Biochemist: The target is the Co2+/Mg2+ efflux protein ApaG, from the Bacteroidota/Chlorobiota group.

Target sequence: MYQQTFIEISYDISVEVKPLYLEEESSPVAGKHVFAYFITIRNMSDQPVQLLKRHWEISDSIGEQYNVDGDGVIGKQPVIEPNGEHSYNSFCVLKSYKGSMKGYYLMEREDGTDIKVRIPEFRLVSHMLN

Starting minibinder: SLFYKNQLSNFNPEFIKKLIEMLKEIRDNKPVDEETKKAIEKMIKLLENGPEKVTDEILFEFLLKRIDVFLPVVTEFFA

Predicted starting complex, target first:
């Protein structure tokens, strides 16, 4: 029910993130907390860009921190036209009921230059109340 | 540059290949029950024979239903 929205703009490209705790997919007793996140990337620049790689820095409240580096998002490397957008959802699994994620996308402009488009830091918090 | 050639594919072929490899590893080398093995074999056949029929939603439902089994796949491709 309560959903926060996090947004950051770099290189005239906005990244919007909406996290959500997936109660039915989680097993708190087993230390598995599944969070979905919904991402919308809007290209407000004057060039097409292609998303090539993602970099995540993931923090779990039990003190663990780790990185994820991979090609694309959900097996895709979309081209986003000027004034266009690309949306996707994904998920991660934490060992505790809260943590955070941040990072960037490595994108290539049509002119061949590479840019790191920032992903806003967003909190992952279970809203399960007793 | 990839700007002008990949309009037809929903998923990158390299992603499909790696996903199949990881699913086979789980089927063959992890202690999974028979229902899970059957589900894995069904997904592999779908990916091999008609990957364009695998939507994001079909893939997510498959992984999330057995998240403890598929955690390596999730870590590799979805975080």

Structural biologist: All the structures and effects here are computed predictions rather than measurements, and real binding may differ.

Biochemist: Leu64, in the binder's fourth helix, rests on the target's Glu25 and Phe91. Is the binder predicted to attach better after L64F?

Structural biologist: No, far less well. No reliable bound arrangement emerges, so there are no new contacts to read. The bulkier ring may not fit these surroundings.

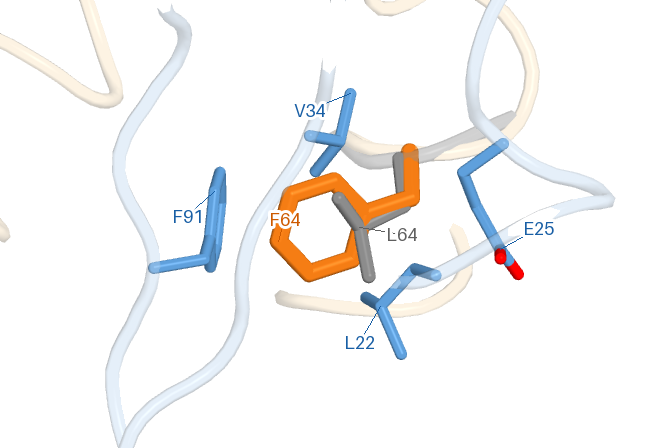
L64F overlaid on the earlier pose, old side chain gray and new orange, with target Leu22, Glu25, Val34 and Phe91 in blue. Each close-up shows one of several predicted models, with close polar atoms joined by dashes; only those that persist from model to model count as bonds in the text.

Biochemist: Phe78, in the binder's fifth helix, touches target Ile74, and its backbone hydrogen-bonds to Tyr37 and Ser90. Is F78L a predicted downgrade?

Structural biologist: No, essentially a lateral move. Leucine keeps those contacts and adds target Phe91, so either hydrophobic side chain seems to serve here. The starting design remains our template.

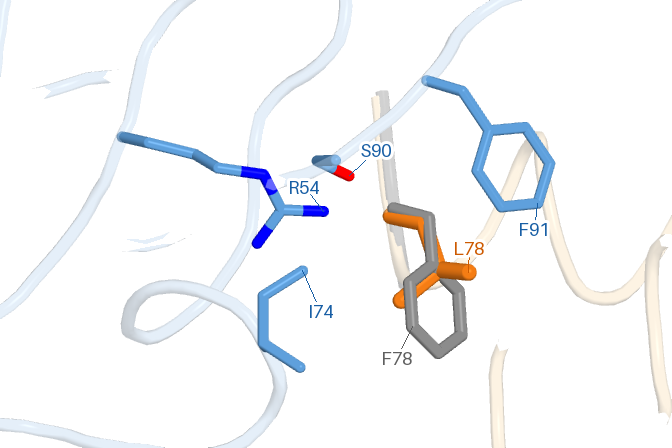
F78L with target Arg54, Ile74, Ser90 and Phe91.

Biochemist: Binder Leu63, in the fourth helix, lies against target Phe91. Does L63I strengthen the modelled hold?

Structural biologist: Yes, and this design becomes the template. Isoleucine still meets Phe91, and binder Thr75 gains target Tyr66, though other contacts drop away. Its branching may adjust the packing, but the contacts offer no clear explanation.

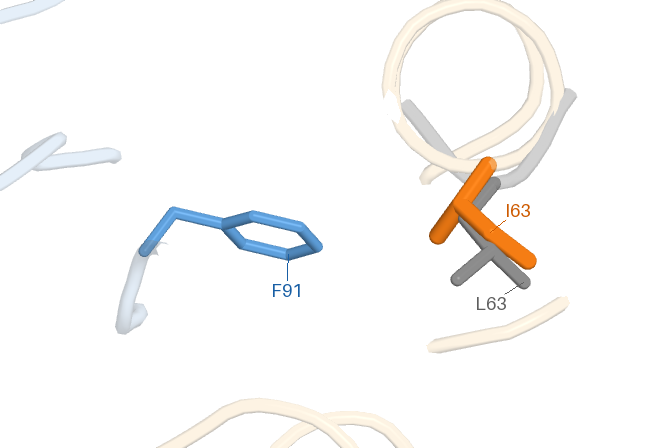
L63I with target Phe91.

Biochemist: Next come F11M, L64F and F77I together. The binder's loop residue Phe11 touches target Ile74 and Lys76, Leu64 meets Glu25 and Phe91, and fifth-helix Phe77 grazes Arg54 and Ile74. Do they strengthen predicted binding?

Structural biologist: No, it weakens. Met11 only brushes target Gly75, Phe64 adds Val34, and Ile77's backbone bonds to Arg54. The binder shifts, and its Asp56 loses a salt bridge to target Lys76. No single swap can be blamed.

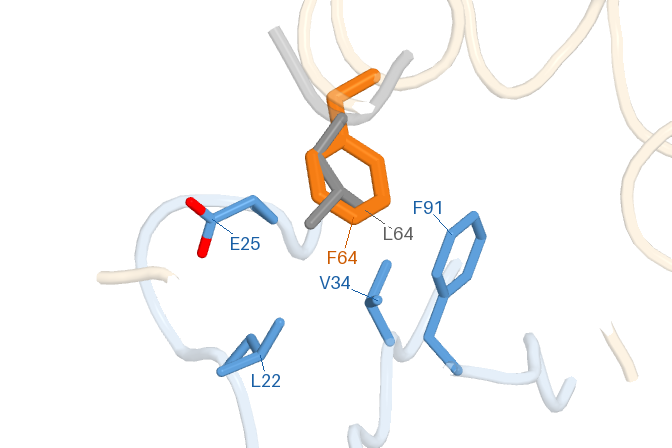
L64F with target Leu22, Glu25, Val34 and Phe91.

Biochemist: Take L64F alone on this template, where the leucine still touches target Glu25 and Phe91. Is modelled binding better, or not?

Structural biologist: It's worse. The ring reaches target Val34, but the binder moves, its Phe11 leaving target Ile74 and Lys76 and its Asn12 losing a backbone bond to Gly75. In this background, the extra bulk seems to cost the loop its grip.

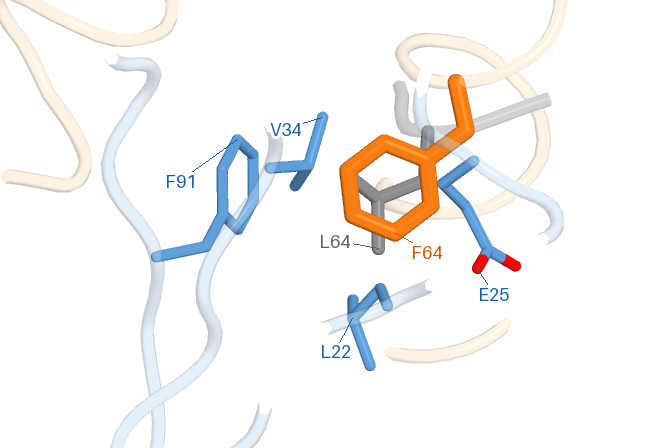
L64F with target Leu22, Glu25, Val34 and Phe91.

Biochemist: Asp56, in the binder's fourth helix, forms that salt bridge with target Lys76. How does D56I change predicted affinity?

Structural biologist: It probably lowers it. Isoleucine finds target Ile74 but cannot pair with the lysine, and binder Asp68 also loses its bridge to target Lys32. A hydrophobic contact is apparently a poor trade for the charge pair.

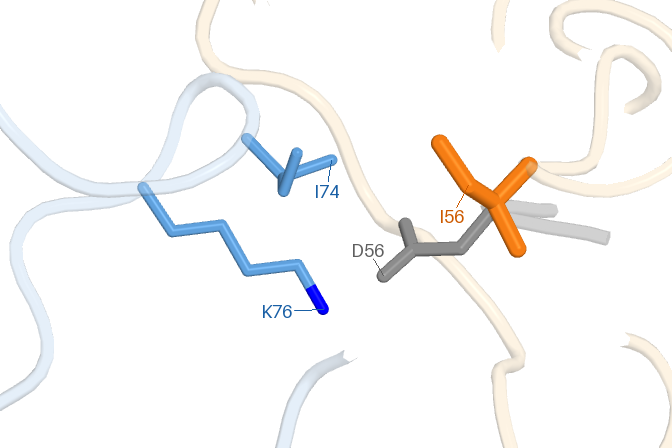
D56I with target Ile74 and Lys76.

Biochemist: Phe15, in the binder's second helix, covers target Ile74 and Gly75. Should the binder attach better after F15L?

Structural biologist: No, it is predicted to attach less well. Leucine touches target Asp71, Gly75 and Gln77, but both it and binder Phe11 are now off Ile74. Glycine leaves the backbone exposed, and a flat ring probably covers that surface better.

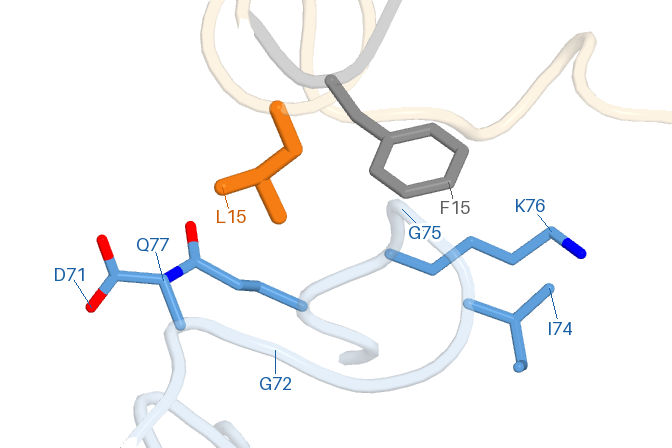
F15L with target Asp71, Gly72, Ile74, Gly75, Lys76 and Gln77.

Biochemist: Phe70, in the loop before the binder's fifth helix, has no lasting target contact. Should F70T count as a downgrade?

Structural biologist: No, it's a predicted upgrade and the new template. Threonine touches target Lys32, and neighbouring binder Val69 settles onto target Phe91 and Val93. Replacing an idle ring with a small polar group may let the loop sit better.

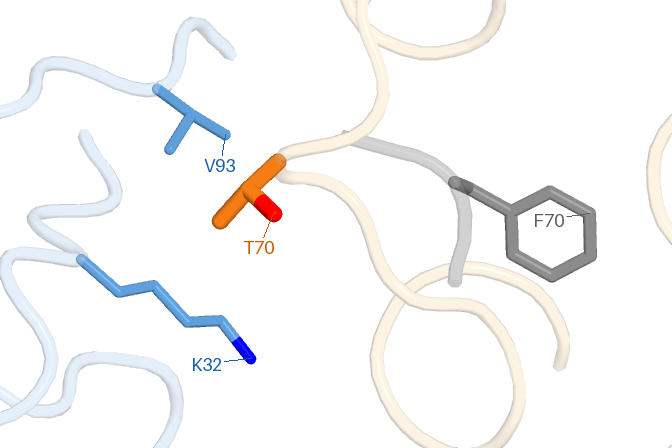
F70T, with the old binder overlaid on the new pose, beside target Lys32 and Val93.

Biochemist: Ala79, the binder's last residue, touches target Val68 and bonds to Arg54 through its backbone. Does A79E strengthen the hold?

Structural biologist: No, predicted binding gets much weaker, with no dependable placement of the binder. Glutamate might look like a partner for the arginine, but it probably forces bulk and charge into a tight, hydrophobic spot.

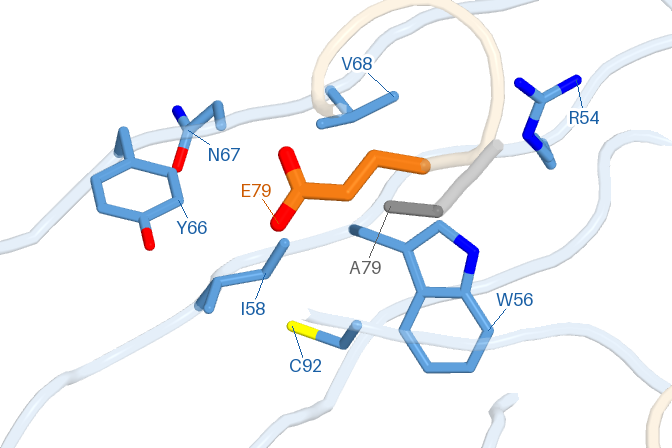
A79E overlaid on the earlier pose, with target Arg54, Trp56, Ile58, Tyr66, Asn67, Val68 and Cys92.

Biochemist: Now F11V, F77K and A79L together. Binder Phe11 rests on target Ile74, the backbones of Phe77 and Ala79 bond to Arg54, and Ala79 touches Val68. Does computed binding strengthen?

Structural biologist: No, it gets weaker. Val11 moves to target Gly75 and Lys76, Lys77 hardly meets Arg54, and Leu79 adds Trp56, Ile58, Tyr66 and Cys92. The binder shifts and loses its Asp56 salt bridge. Lysine beside arginine could be repulsive, but the three effects cannot be separated.

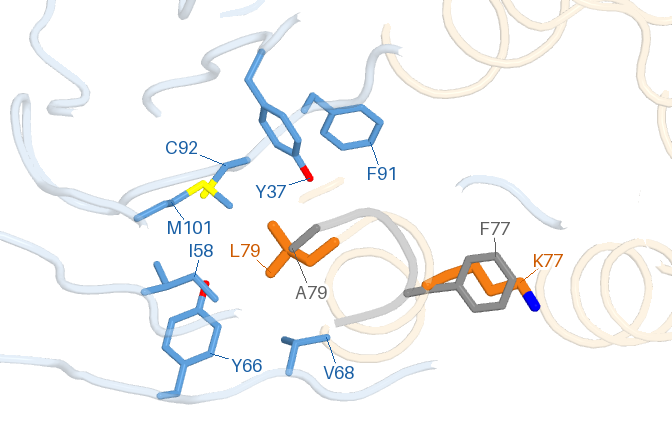
A79L and F77K with target Tyr37, Ile58, Tyr66, Val68, Phe91, Cys92 and Met101.

Biochemist: Back to binder Phe15, on target Ile74 and Gly75. Is predicted binding better after F15M, or not?

Structural biologist: It's far worse. Methionine keeps only Gly75, the binder repositions, and its Asn12 loses the backbone-to-backbone bond with that glycine. Like leucine, it lets go of Ile74, which suggests that the ring's shape matters beyond simple hydrophobicity.

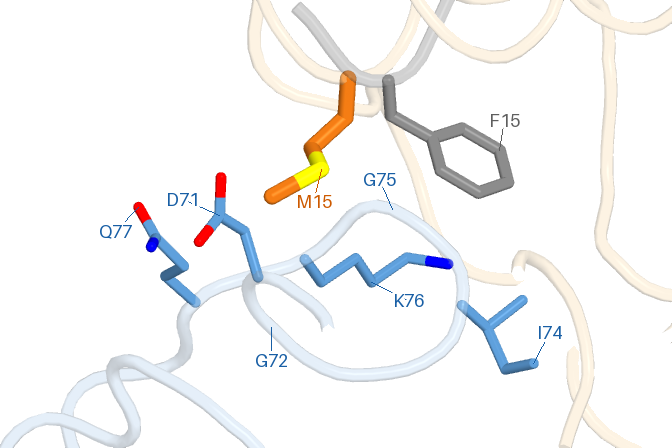
F15M with target Asp71, Gly72, Ile74, Gly75, Lys76 and Gln77.

Biochemist: Binder Ala79 still has its contacts with target Arg54 and Val68. How does A79I change affinity?

Structural biologist: The prediction is that it falls. Isoleucine keeps both and adds target Trp56, Ile58, Tyr66 and Cys92, yet binder Phe77 loses its backbone bond to Arg54. Filling this space may displace the neighbouring backbone, so more contact need not help.

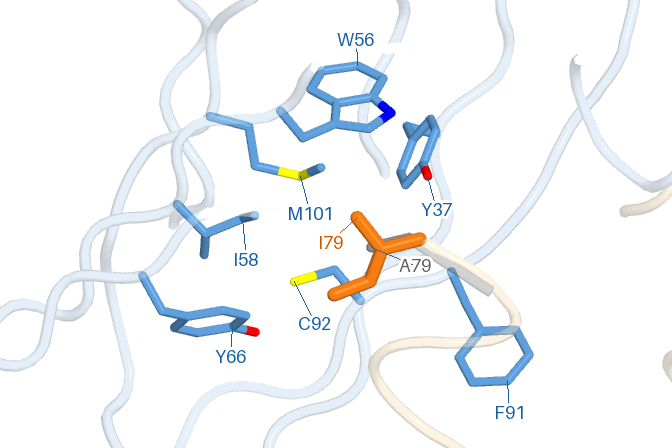
A79I with target Tyr37, Trp56, Ile58, Tyr66, Phe91, Cys92 and Met101.

Biochemist: In the present template, binder Phe78 lies on target Phe91, with its backbone bonded to Ser90. Does the binder attach better after F78L here?

Structural biologist: No, far less well in the prediction. Leucine keeps both contacts, so they don't account for the drop. The same swap is neutral in the starting design, so the rest of the binder evidently matters.

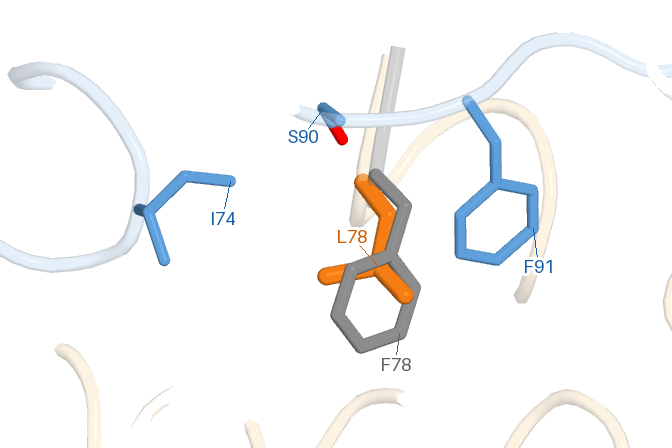
F78L with target Ile74, Ser90 and Phe91.

Biochemist: Consider L64F, F77L and F78L together. Binder Leu64 and Phe78 touch target Phe91, while the backbones of Phe77 and Phe78 bond to Arg54 and Ser90 respectively. Is this a downgrade?

Structural biologist: No, a predicted upgrade, and all three carry into the template. Phe64 spans target Leu22, Glu25, Val34 and Phe91, and both leucines preserve their predecessors' contacts. Binder Val74 gains target Phe91, and binder Glu76 adds a backbone bond to Arg54. Perhaps the smaller side chains let the binder accommodate the new ring. F77L is never tested alone, so the credit stays with the combination.

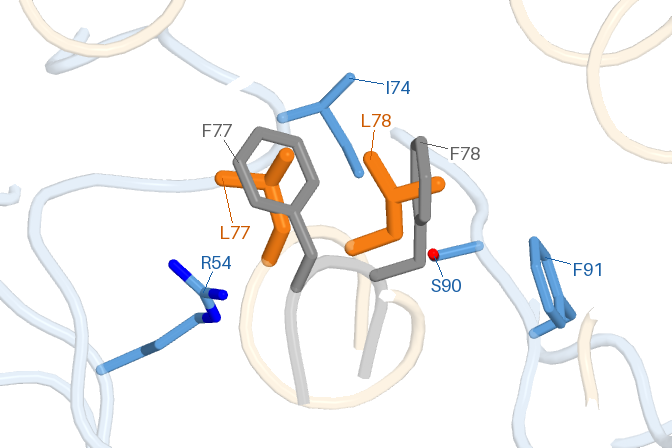
F78L and F77L with target Arg54, Ile74, Ser90 and Phe91.

Biochemist: Binder Ala79 now has only its backbone bond to target Arg54. Does A79E strengthen the hold in this setting?

Structural biologist: No, the modelled hold is far weaker, again without a credible bound structure. A second background giving the same result suggests that this position tolerates a long, charged side chain poorly.

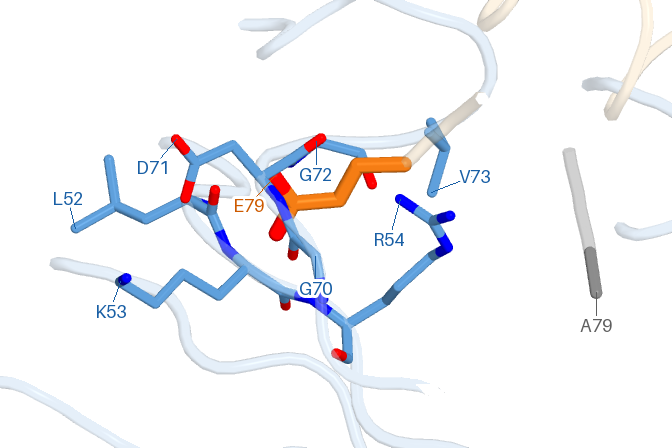
A79E overlaid on the earlier pose, with target Leu52, Lys53, Arg54, Gly70, Asp71, Gly72 and Val73.

Biochemist: Binder Leu78 touches target Phe91 and bonds to Ser90 through its backbone. Does restoring the ring with L78F strengthen predicted binding?

Structural biologist: No, it weakens, although phenylalanine keeps both contacts and adds a backbone bond to target Tyr37. So leucine does contribute alongside binder Phe64 and Leu77, for reasons the contacts leave open.

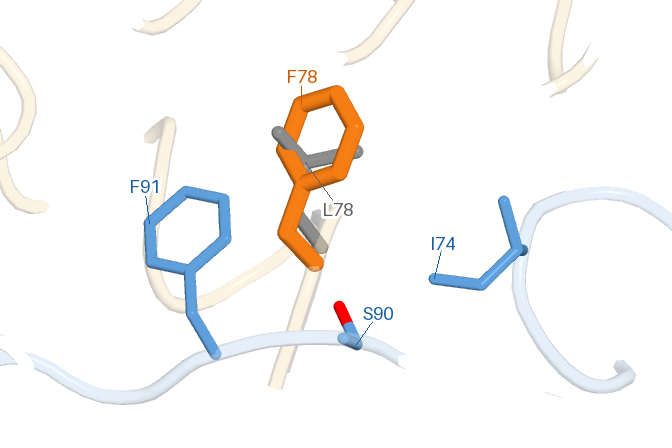
L78F with target Ile74, Ser90 and Phe91.

Biochemist: Next are L2E, V74L and L78F. The binder's first-helix Leu2 has no consistent contact, fifth-helix Val74 and Leu78 rest on target Phe91, and Leu78 bonds to Ser90. Is computed binding better, or not?

Structural biologist: It's much worse. Glu2 grazes target Phe38, Leu74 finds no stable partner, and Phe78 again adds the Tyr37 bond. Binder Ile63 leaves target Phe91, and Leu77 loses Arg54. Disrupted packing around Phe91 may contribute, but I can't divide the loss among the swaps.

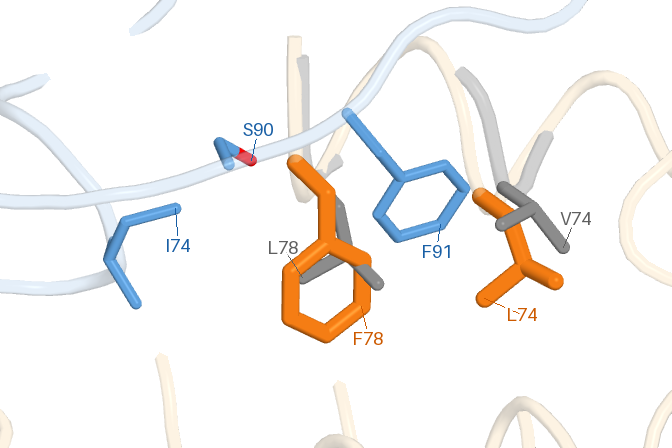
L78F and V74L with target Ile74, Ser90 and Phe91.

Biochemist: Thr75, in the binder's fifth helix, touches target Tyr66. How does T75I change expected affinity?

Structural biologist: It probably lowers it sharply. Isoleucine still meets Tyr66, but the binder shifts and its Ile63 comes off target Phe91. The added bulk or the missing hydroxyl could be responsible.

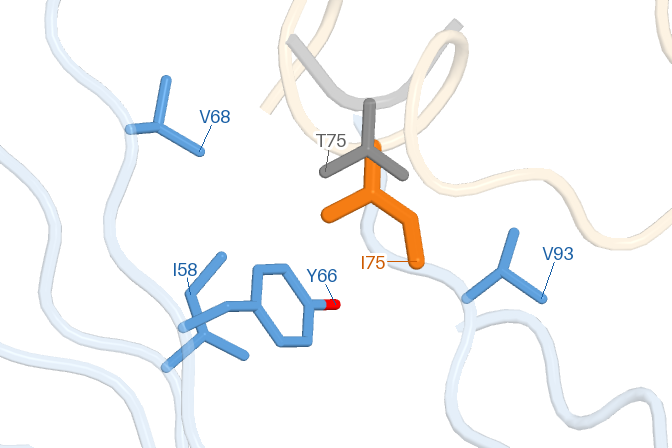
T75I with target Ile58, Tyr66, Val68 and Val93.

Biochemist: Which design comes out best overall?

Structural biologist: The one carrying L63I, L64F, F70T, F77L and F78L. It is predicted to bind far better than the start, with a confidently modelled interface.

Final sequence: SLFYKNQLSNFNPEFIKKLIEMLKEIRDNKPVDEETKKAIEKMIKLLENGPEKVTDEILFEFIFKRIDVTLPVVTELLA

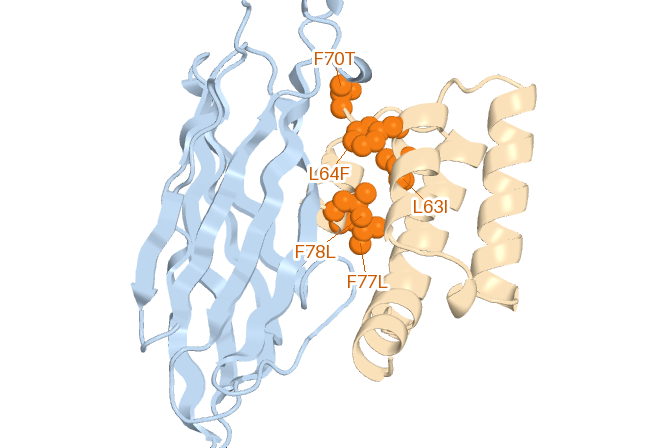
The whole final complex, target pale blue and binder pale orange, with side chains that differ from the start as orange spheres.

Biochemist: What does this target want from a binder?

Structural biologist: The predictions favor a hydrophobic cluster around target Phe91, supplied by binder Phe60, Ile63, Phe64, Val69, Val74 and Leu78. Size has to be judged across positions, since the ring at 64 appears in an improved design only alongside leucines at 77 and 78.

At the target's Ile74–Lys76 loop, they favor an aromatic ring at binder position 15 and an acid at 56 to pair with Lys76. Binder Asn12 bonds to Gly75 there, and Phe11 adds packing, though it is never swapped alone. The binder's tail holds target Arg54 and Ser90 through backbone hydrogen bonds, with small side chains preferred nearby: threonine at 70 by target Lys32, threonine at 75 by Tyr66, and alanine at 79.

They argue against bulk or negative charge at 79, isoleucine at 75, and giving up the ring at 15 or the charge at 56. Extra contacts that unseat the existing ones tend to lower predicted binding.